Client: The target is a Nif11 domain-containing protein from Synechococcales, and the site spans helices and adjoining loops.

Target sequence: MSSNAAALYAQISSNPEQTQALFRQALQDPSGAMESICGLGKQLGLPVTPEDVRTHLASLDDDDSNRWLVKARGGL

Starting antibody Fv: VH: QVQLQQSGPRLVRPSQTLSLTCAISGDSISTTSVDWSWIRQSPSRGLEWLGRTYYSAKWSNDYAVSVKSRITVNPDTSRNQFTLQLNSVTPEDTALYYCARNLNEDPKYPSFALAYWGQGTLVTVSS VL: QSALTQPASVSGSPGQSITISCTGTSSGGARMGLVNWYQQHPDKAPKVLLYEVSKRPSGVSSRFSGSKSGNTASLTISGLQAEDQADYHCSSLTSTGLTVFGGGTKLTVL

Co-folded model of the target and the binder:
Amino acid sequence: MSSNAAALYAQISSNPEQTQALFRQALQDPSGAMESICGLGKQLGLPVTPEDVRTHLASLDDDDSNRWLVKARGGL
Amino acid sequence: QVQLQQSGPRLVRPSQTLSLTCAISGDSISTTSVDWSWIRQSPSRGLEWLGRTYYSAKWSNDYAVSVKSRITVNPDTSRNQFTLQLNSVTPEDTALYYCARNLNEDPKYPSFALAYWGQGTLVTVSS
Amino acid sequence: QSALTQPASVSGSPGQSITISCTGTSSGGARMGLVNWYQQHPDKAPKVLLYEVSKRPSGVSSRFSGSKSGNTASLTISGLQAEDQADYHCSSLTSTGLTVFGGGTKLTVL
Repeated sequence: MSSNAAALYAQISSNPEQTQALFRQALQDPSGAMESICGLGKQLGLPVTPEDVRTHLASLDDDDSNRWLVKARGGL
Repeated sequence: QVQLQQSGPRLVRPSQTLSLTCAISGDSISTTSVDWSWIRQSPSRGLEWLGRTYYSAKWSNDYAVSVKSRITVNPDTSRNQFTLQLNSVTPEDTALYYCARNLNEDPKYPSFALAYWGQGTLVTVSS
Repeated sequence: QSALTQPASVSGSPGQSITISCTGTSSGGARMGLVNWYQQHPDKAPKVLLYEVSKRPSGVSSRFSGSKSGNTASLTISGLQAEDQADYHCSSLTSTGLTVFGGGTKLTVL
């Protein structure tokens, strides 16, 4: 389980404008949103793989993680 | 008014491919905030979601694990319809098949709840 | 094996309130914060009553309400009426975005 994914999730979640932009992208282009998330992780010194992101989201059941699942239709 | 009209054969022989079509009126199959699903219902299994297709930058599919090796759901944008193909059927695939679209009262916040359903097609798989 | 467990049947008298449960199984992975409820009359397709636990689509009576506690979602029907006699299904998503249904509950109005 990647601690980078947990830190990246917390970072994105703390920034409402960034979260909403990524939600809009995930609704329209899940694979592009995954690329954006992983790219942001690299920029922030929190490198993650797509599997790291999926595994972390799968470990949660809060309102935000459920919104990610609905927006991406499981396509992250 | 969104309406879903199903068509396809009602009797299929074992080992053949089950094929059904769902024609859409009152909406476009390419609407980016909606999903197009197939569901089946039988006395022994209850309701069973089979898969969906949707357009989001590109066409994508999600399939239930139980049928993933045998199922294809295809959009047909020129006819505004989508199809179910289920290969290598057995009598266990006998069911009432539905197509459905999700609830989308707010396009920015879609739901996975299935709000619009076709009329249902009872498909029997038998020799 | 269903990822969501419902009682096979429930019954009530006109005017009463009844509750139908939907419980996630340990093997199923269903997200209980995303439970939807459907009503299905004989020979008809299901009709959505509630989504995301407690939200009502336009046109659904306020007699239908939803809640969850722990790993169990509940549908409550208040002021039970004869036309409420139907099958009721819960559904949700797995963590990988696949839709799952409960086994269904037959409601008999006595």

How do they meet?

Consultant: All structures and binding outcomes here are computed, and none has been measured. Antibody residues carry H: or L: and are numbered sequentially along each chain; target residues have no prefix. The heavy chain contacts L27 to D29, V70, K71 and R73, while the light chain lies against the stretch from L57 to V70.

Client: What does H:K108D do in the first round?

Consultant: It is predicted to strengthen binding. This CDR-H3 position keeps its backbone hydrogen bond to K71, and H:T32 gains contact with L27 and Q28. Aspartate probably suits nearby R24 and K71 better than lysine does. The variant becomes the parent sequence, the best so far and the base for further edits.

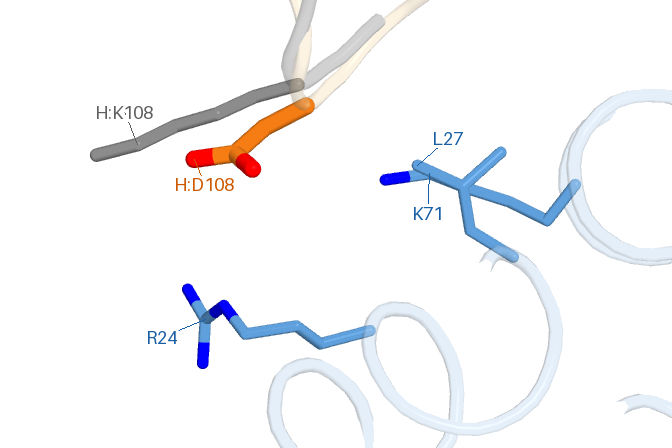
H:K108D near R24, L27 and K71, with the old side chain gray, the new one orange and target residues blue. The close-ups each come from a single predicted structure, whose polar contacts are dashed; the text goes by what most predictions agree on, which may be fewer bonds.

Client: What about L:R31F, L:M32R and L:S95L together?

Consultant: Predicted binding weakens sharply. In the parent sequence, L:R31 of CDR-L1 hydrogen-bonds to S65, N66 and the backbones of L57 and L60, while L:M32 grazes D61 and L:S95 rests on A58. Phenylalanine cannot make those bonds, but the variant has no reliable modelled placement, and no single edit can be blamed.

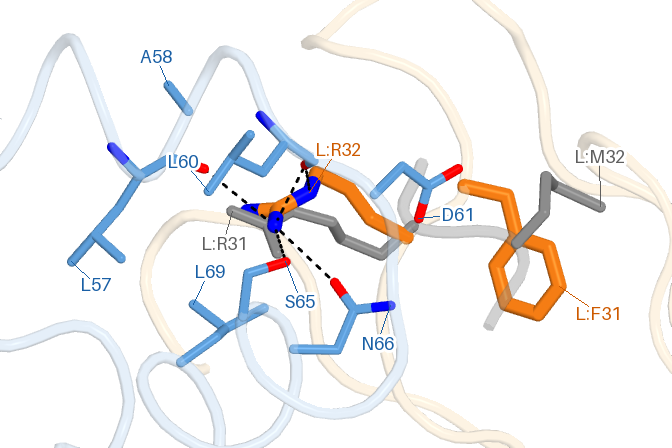
L:R31F and L:M32R beside L57, L60, D61, S65 and N66.

Client: And L:L34Q?

Consultant: This is predicted to weaken binding. The CDR-L1 leucine lies against N66 and V70. Where the variant sits is uncertain, so its contacts offer no explanation.

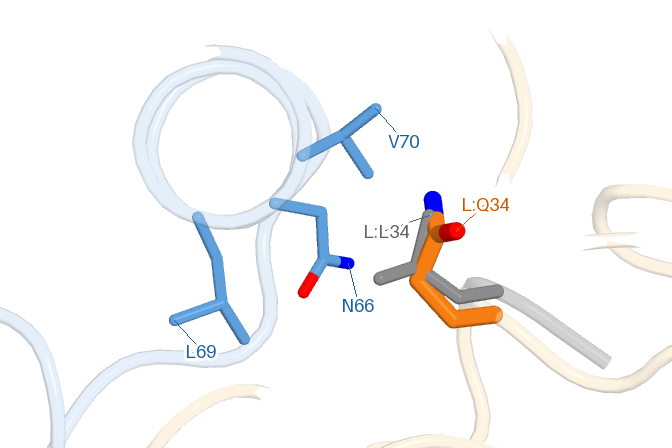
L:L34Q with N66, L69 and V70.

Client: How do H:Y109R, L:S95N and L:T96S fare?

Consultant: Computed binding is about the same, so the parent sequence stays. Tyrosine in CDR-H3 hydrogen-bonds to Q20 and contacts R67 and K71. Arginine forms a salt bridge with D63 but sits near positive R67, effects that may cancel. Both CDR-L3 positions keep their modest contacts.

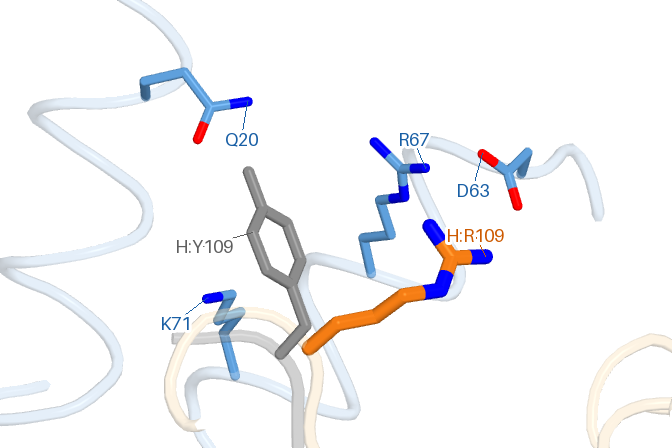
H:Y109R among Q20, D63, R67 and K71.

Client: What of H:Y55D, L:R31M and L:L93I?

Consultant: Together they are predicted to weaken binding greatly. H:Y55 has no lasting target contact, L:L93 touches L69, and methionine cannot reproduce the hydrogen bonds of L:R31. That loss is a plausible cause, though the edits come together and the variant's placement is unreliable.

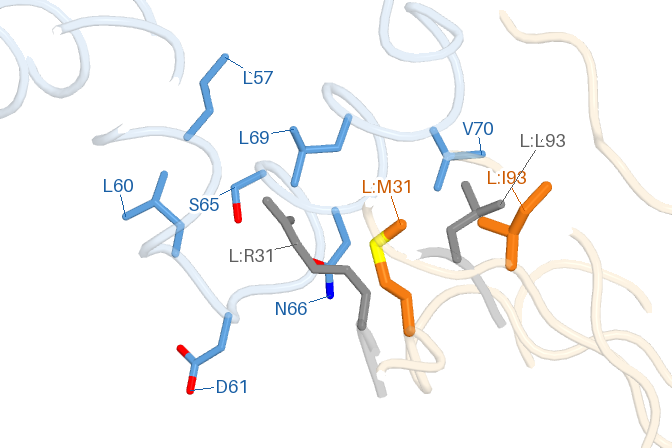
L:R31M and L:L93I near L57, L60, S65, N66 and L69.

Client: What happens with H:S56F?

Consultant: Binding is expected to weaken. This CDR-H2 serine hydrogen-bonds to the backbones of L27 and Q28. Phenylalanine, lacking a hydroxyl, only leans on L27, and H:T32 loses its contacts with L27, Q28 and R73.

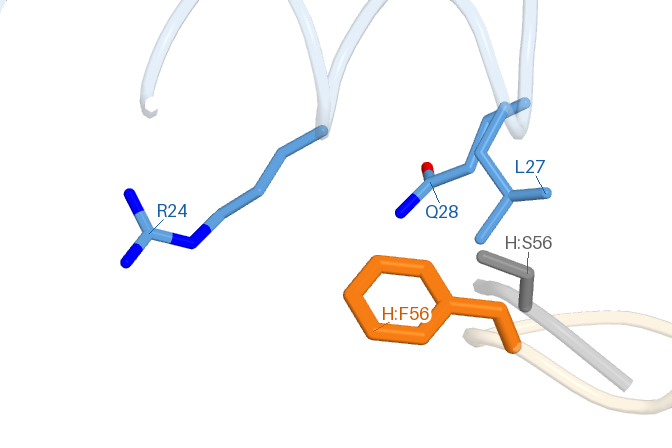
H:S56F near R24, L27 and Q28, with the old binder laid onto the new pose.

Client: And H:Y109D?

Consultant: It strengthens predicted binding and joins the parent sequence. The tyrosine's contacts give way to a salt bridge with R67. Since arginine here brought no net gain in a combined round, complementing the charge of R67 seems the better fit.

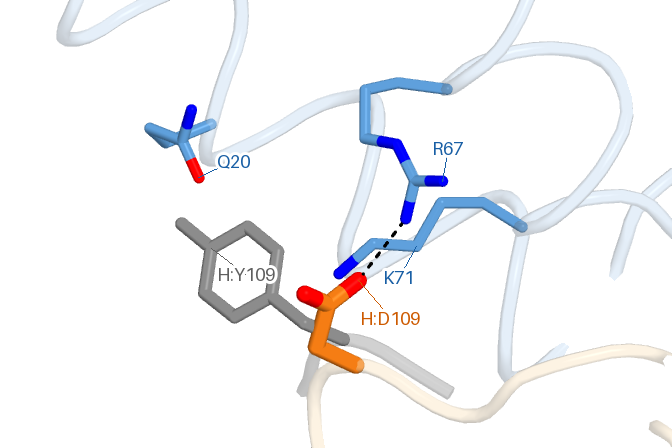
H:Y109D with Q20, R67 and K71.

Client: What does H:P110V change?

Consultant: Predicted binding holds level, and the edit is not kept. Valine retains proline's contact with L27 and adds K71 and a backbone hydrogen bond to R67. H:D108 gains a salt bridge with R24 while H:D109 loses its own with R67, perhaps an even trade.

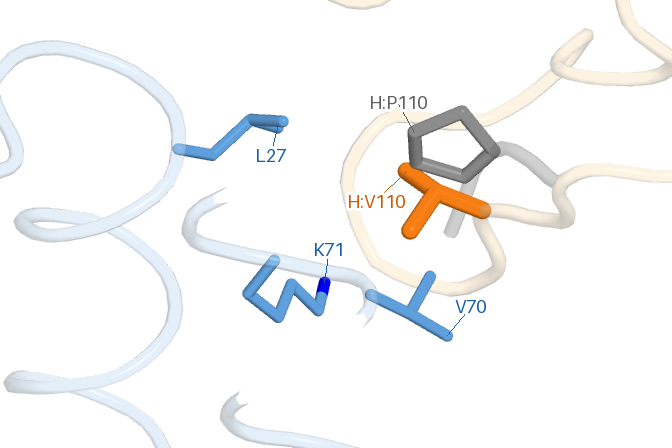
H:P110V beside L27, V70 and K71.

Client: How about H:S56H?

Consultant: Histidine is predicted to weaken binding. It touches P30 and hydrogen-bonds to R73, which apparently does not repay losing serine's bonds to the L27 and Q28 backbones.

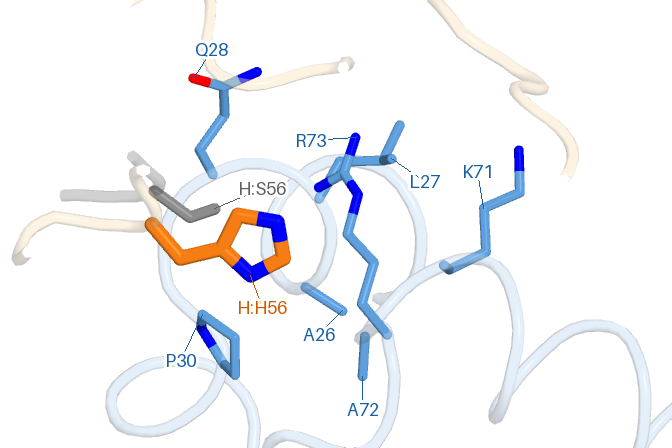
H:S56H among L27, Q28, P30 and R73.

Client: And H:Y54L?

Consultant: Modelled binding weakens. Leucine still lies against R73, as the CDR-H2 tyrosine does, but H:T32 loses its backbone bond to R73 and positive H:R52 comes close to it. The flat aromatic ring may hold that arginine in place better.

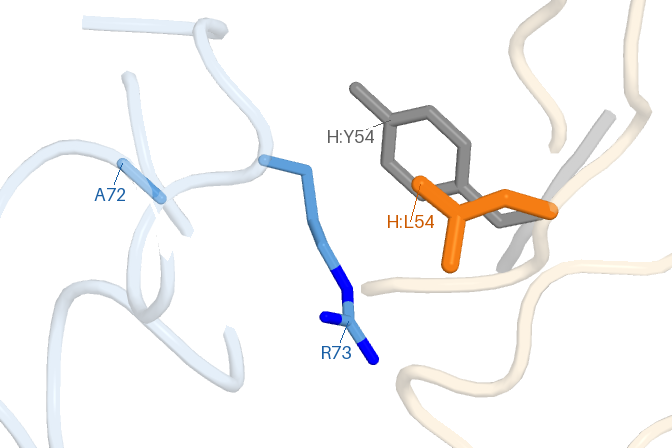
H:Y54L next to A72 and R73.

Client: What comes of H:F112P?

Consultant: It is predicted to strengthen binding and is carried forward. Phenylalanine in CDR-H3 contacts V70 and R73; proline keeps only V70. R73 gains hydrogen bonds with the H:V34 backbone and with H:R52, so removing bulk may let it settle against the other heavy-chain loops.

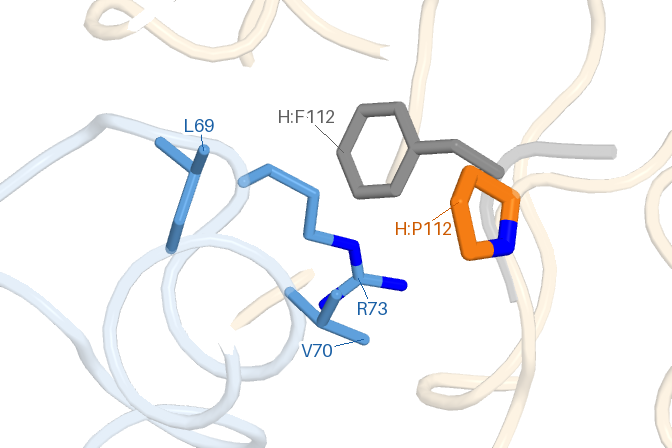
H:F112P with L69, V70 and R73.

Client: What about H:N104E, H:P110V and L:L34Q together?

Consultant: Computed binding strengthens, and all three enter the parent sequence. Position H:104 makes no consistent target contact either way, H:110 stays on L27, and L:34 stays on N66 and V70. Elsewhere H:D108 gains Q20, while H:R52 loses its hydrogen bond to R73. These shifts do not clearly explain the gain. On earlier parent sequences H:P110V alone is neutral and L:L34Q unfavorable, but H:N104E is never isolated, so it cannot take the credit.

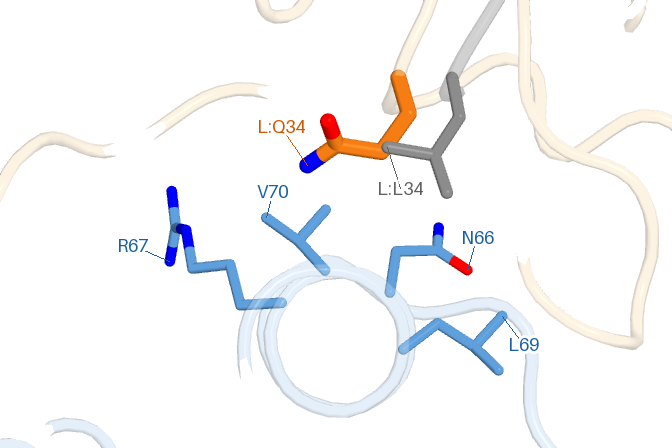
L:L34Q near N66, R67, L69 and V70.

Client: And H:S56K?

Consultant: A large weakening of binding is predicted. Serine now bonds to the backbones of L27, Q28 and D29, whereas lysine merely rests on Q28 and P30. Neighboring H:A57 also loses its backbone bond to Q28 and its contact with D29, suggesting that the long side chain displaces the loop.

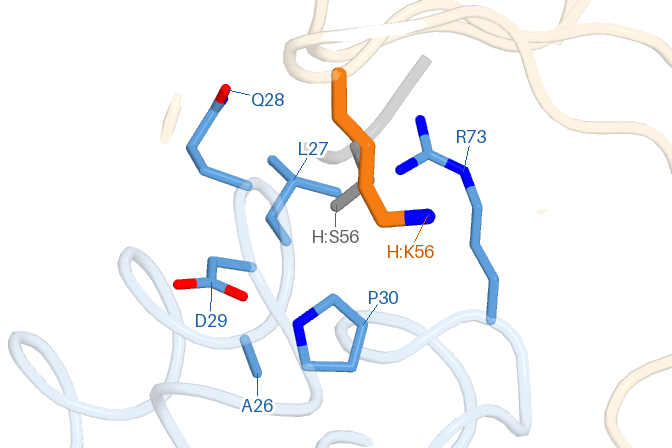
H:S56K beside L27, Q28, D29 and P30.

Client: How does L:T96R fare?

Consultant: Expected binding is essentially unchanged, so the parent sequence stands. Either side chain only brushes L69, R73 and G74, probably too peripheral to matter.

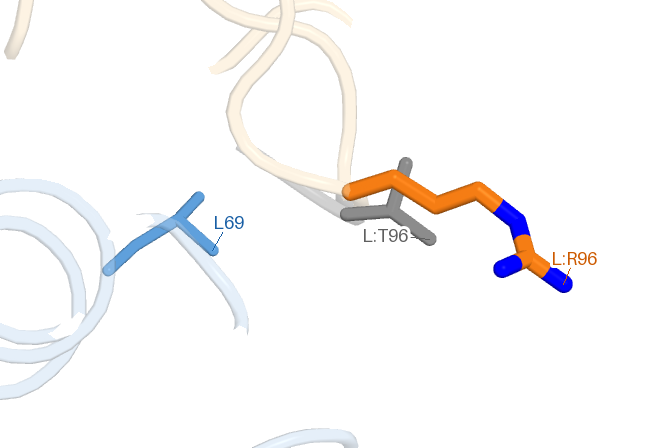
L:T96R near L69.

Client: What do H:A57S, H:D108K and H:V110P do?

Consultant: They weaken predicted binding substantially. Serine keeps alanine's contacts and adds a hydrogen bond to D29, and proline still touches L27. Lysine forfeits aspartate's salt bridge with R24 and its contact with Q20. That charge reversal is a likely contributor, given the first round, though the other edits may share the cost.

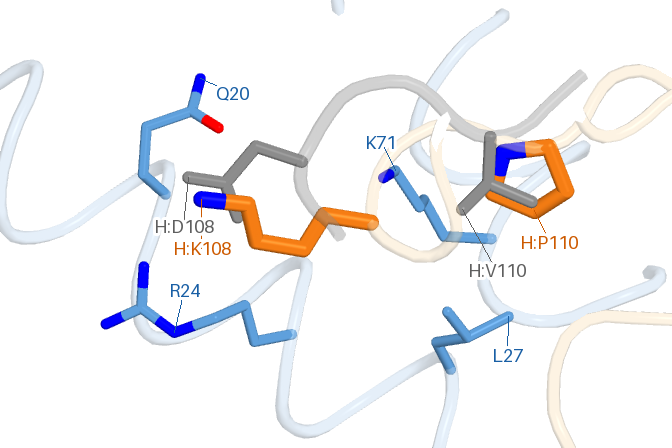
H:D108K and H:V110P among Q20, R24, L27 and K71.

Client: And H:R52D?

Consultant: Binding is predicted to weaken. Despite their like charges, this CDR-H2 arginine lies against R73. Aspartate, probably too short to reach, holds no stable contact, and H:V34 loses its backbone bond to R73.

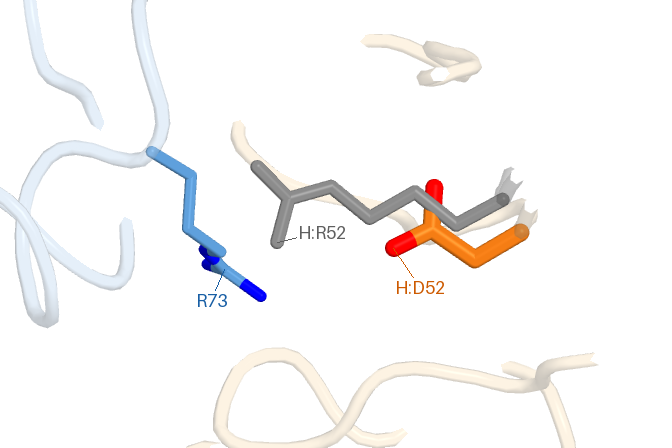
H:R52D with R73.

Client: What about H:S56Y?

Consultant: Modelled binding weakens markedly. Tyrosine lies against R24, L27 and Q28, but serine's bonds to the target backbone disappear, as does the bond from H:A57 to Q28. Its hydroxyl presumably sits too far out to substitute.

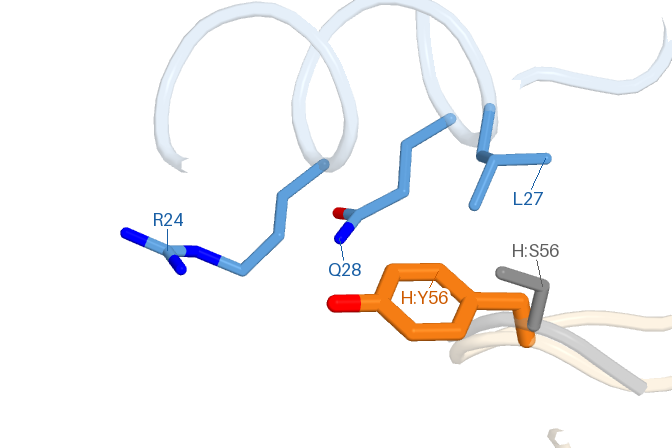
H:S56Y near R24, L27 and Q28, with the old binder superimposed on the new pose.

Client: Which variant ranks best overall?

Consultant: The one carrying H:N104E, H:K108D, H:Y109D, H:P110V, H:F112P and L:L34Q. It is predicted to bind far more strongly than the start, with a confidently modelled interface.

Final sequence: VH: QVQLQQSGPRLVRPSQTLSLTCAISGDSISTTSVDWSWIRQSPSRGLEWLGRTYYSAKWSNDYAVSVKSRITVNPDTSRNQFTLQLNSVTPEDTALYYCARNLEEDPDDVSPALAYWGQGTLVTVSS VL: QSALTQPASVSGSPGQSITISCTGTSSGGARMGQVNWYQQHPDKAPKVLLYEVSKRPSGVSSRFSGSKSGNTASLTISGLQAEDQADYHCSSLTSTGLTVFGGGTKLTVL

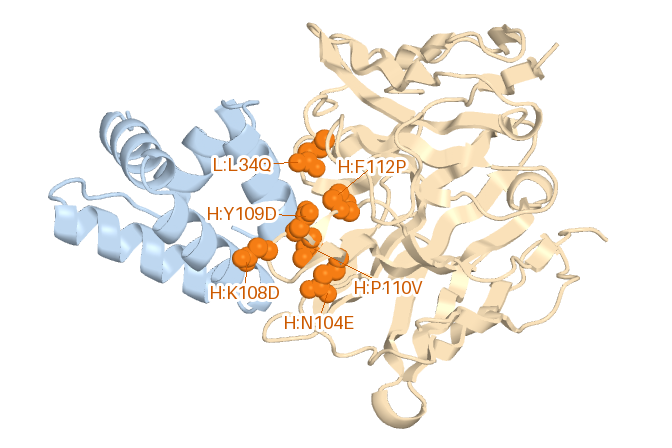
The whole final complex, with the target pale blue, the binder pale orange and side chains that differ from the start as orange spheres.

Client: So what does this target want from a binder?

Consultant: The predictions favor enclosing R73, with a salt bridge from H:D35, backbone bonds from H:T32 and H:V34, and arginine at H:52 and tyrosine at H:54 alongside. Shortening either of those last two is unfavorable, while compact proline at H:112, on V70, does better than phenylalanine.

They also favor small, hydrogen-bonding serine at H:56, working with H:A57 against the backbone from L27 to D29. Phenylalanine, histidine, lysine and tyrosine all do worse there.

In CDR-H3, aspartates at H:108 and H:109 suit the positive surface of R24, R67 and K71, although only H:D108 shows a salt bridge in the final model. Lysine at H:108 is best avoided, and valine or proline at H:110 can cover L27.

On the light chain, L:E52 pairs with R67, and glutamine at L:34 appears acceptable only in the right company. The predictions favor keeping L:R31 for its bonds to L60 and N66, since both variants with a hydrophobic residue there fare far worse, though each carries other edits too.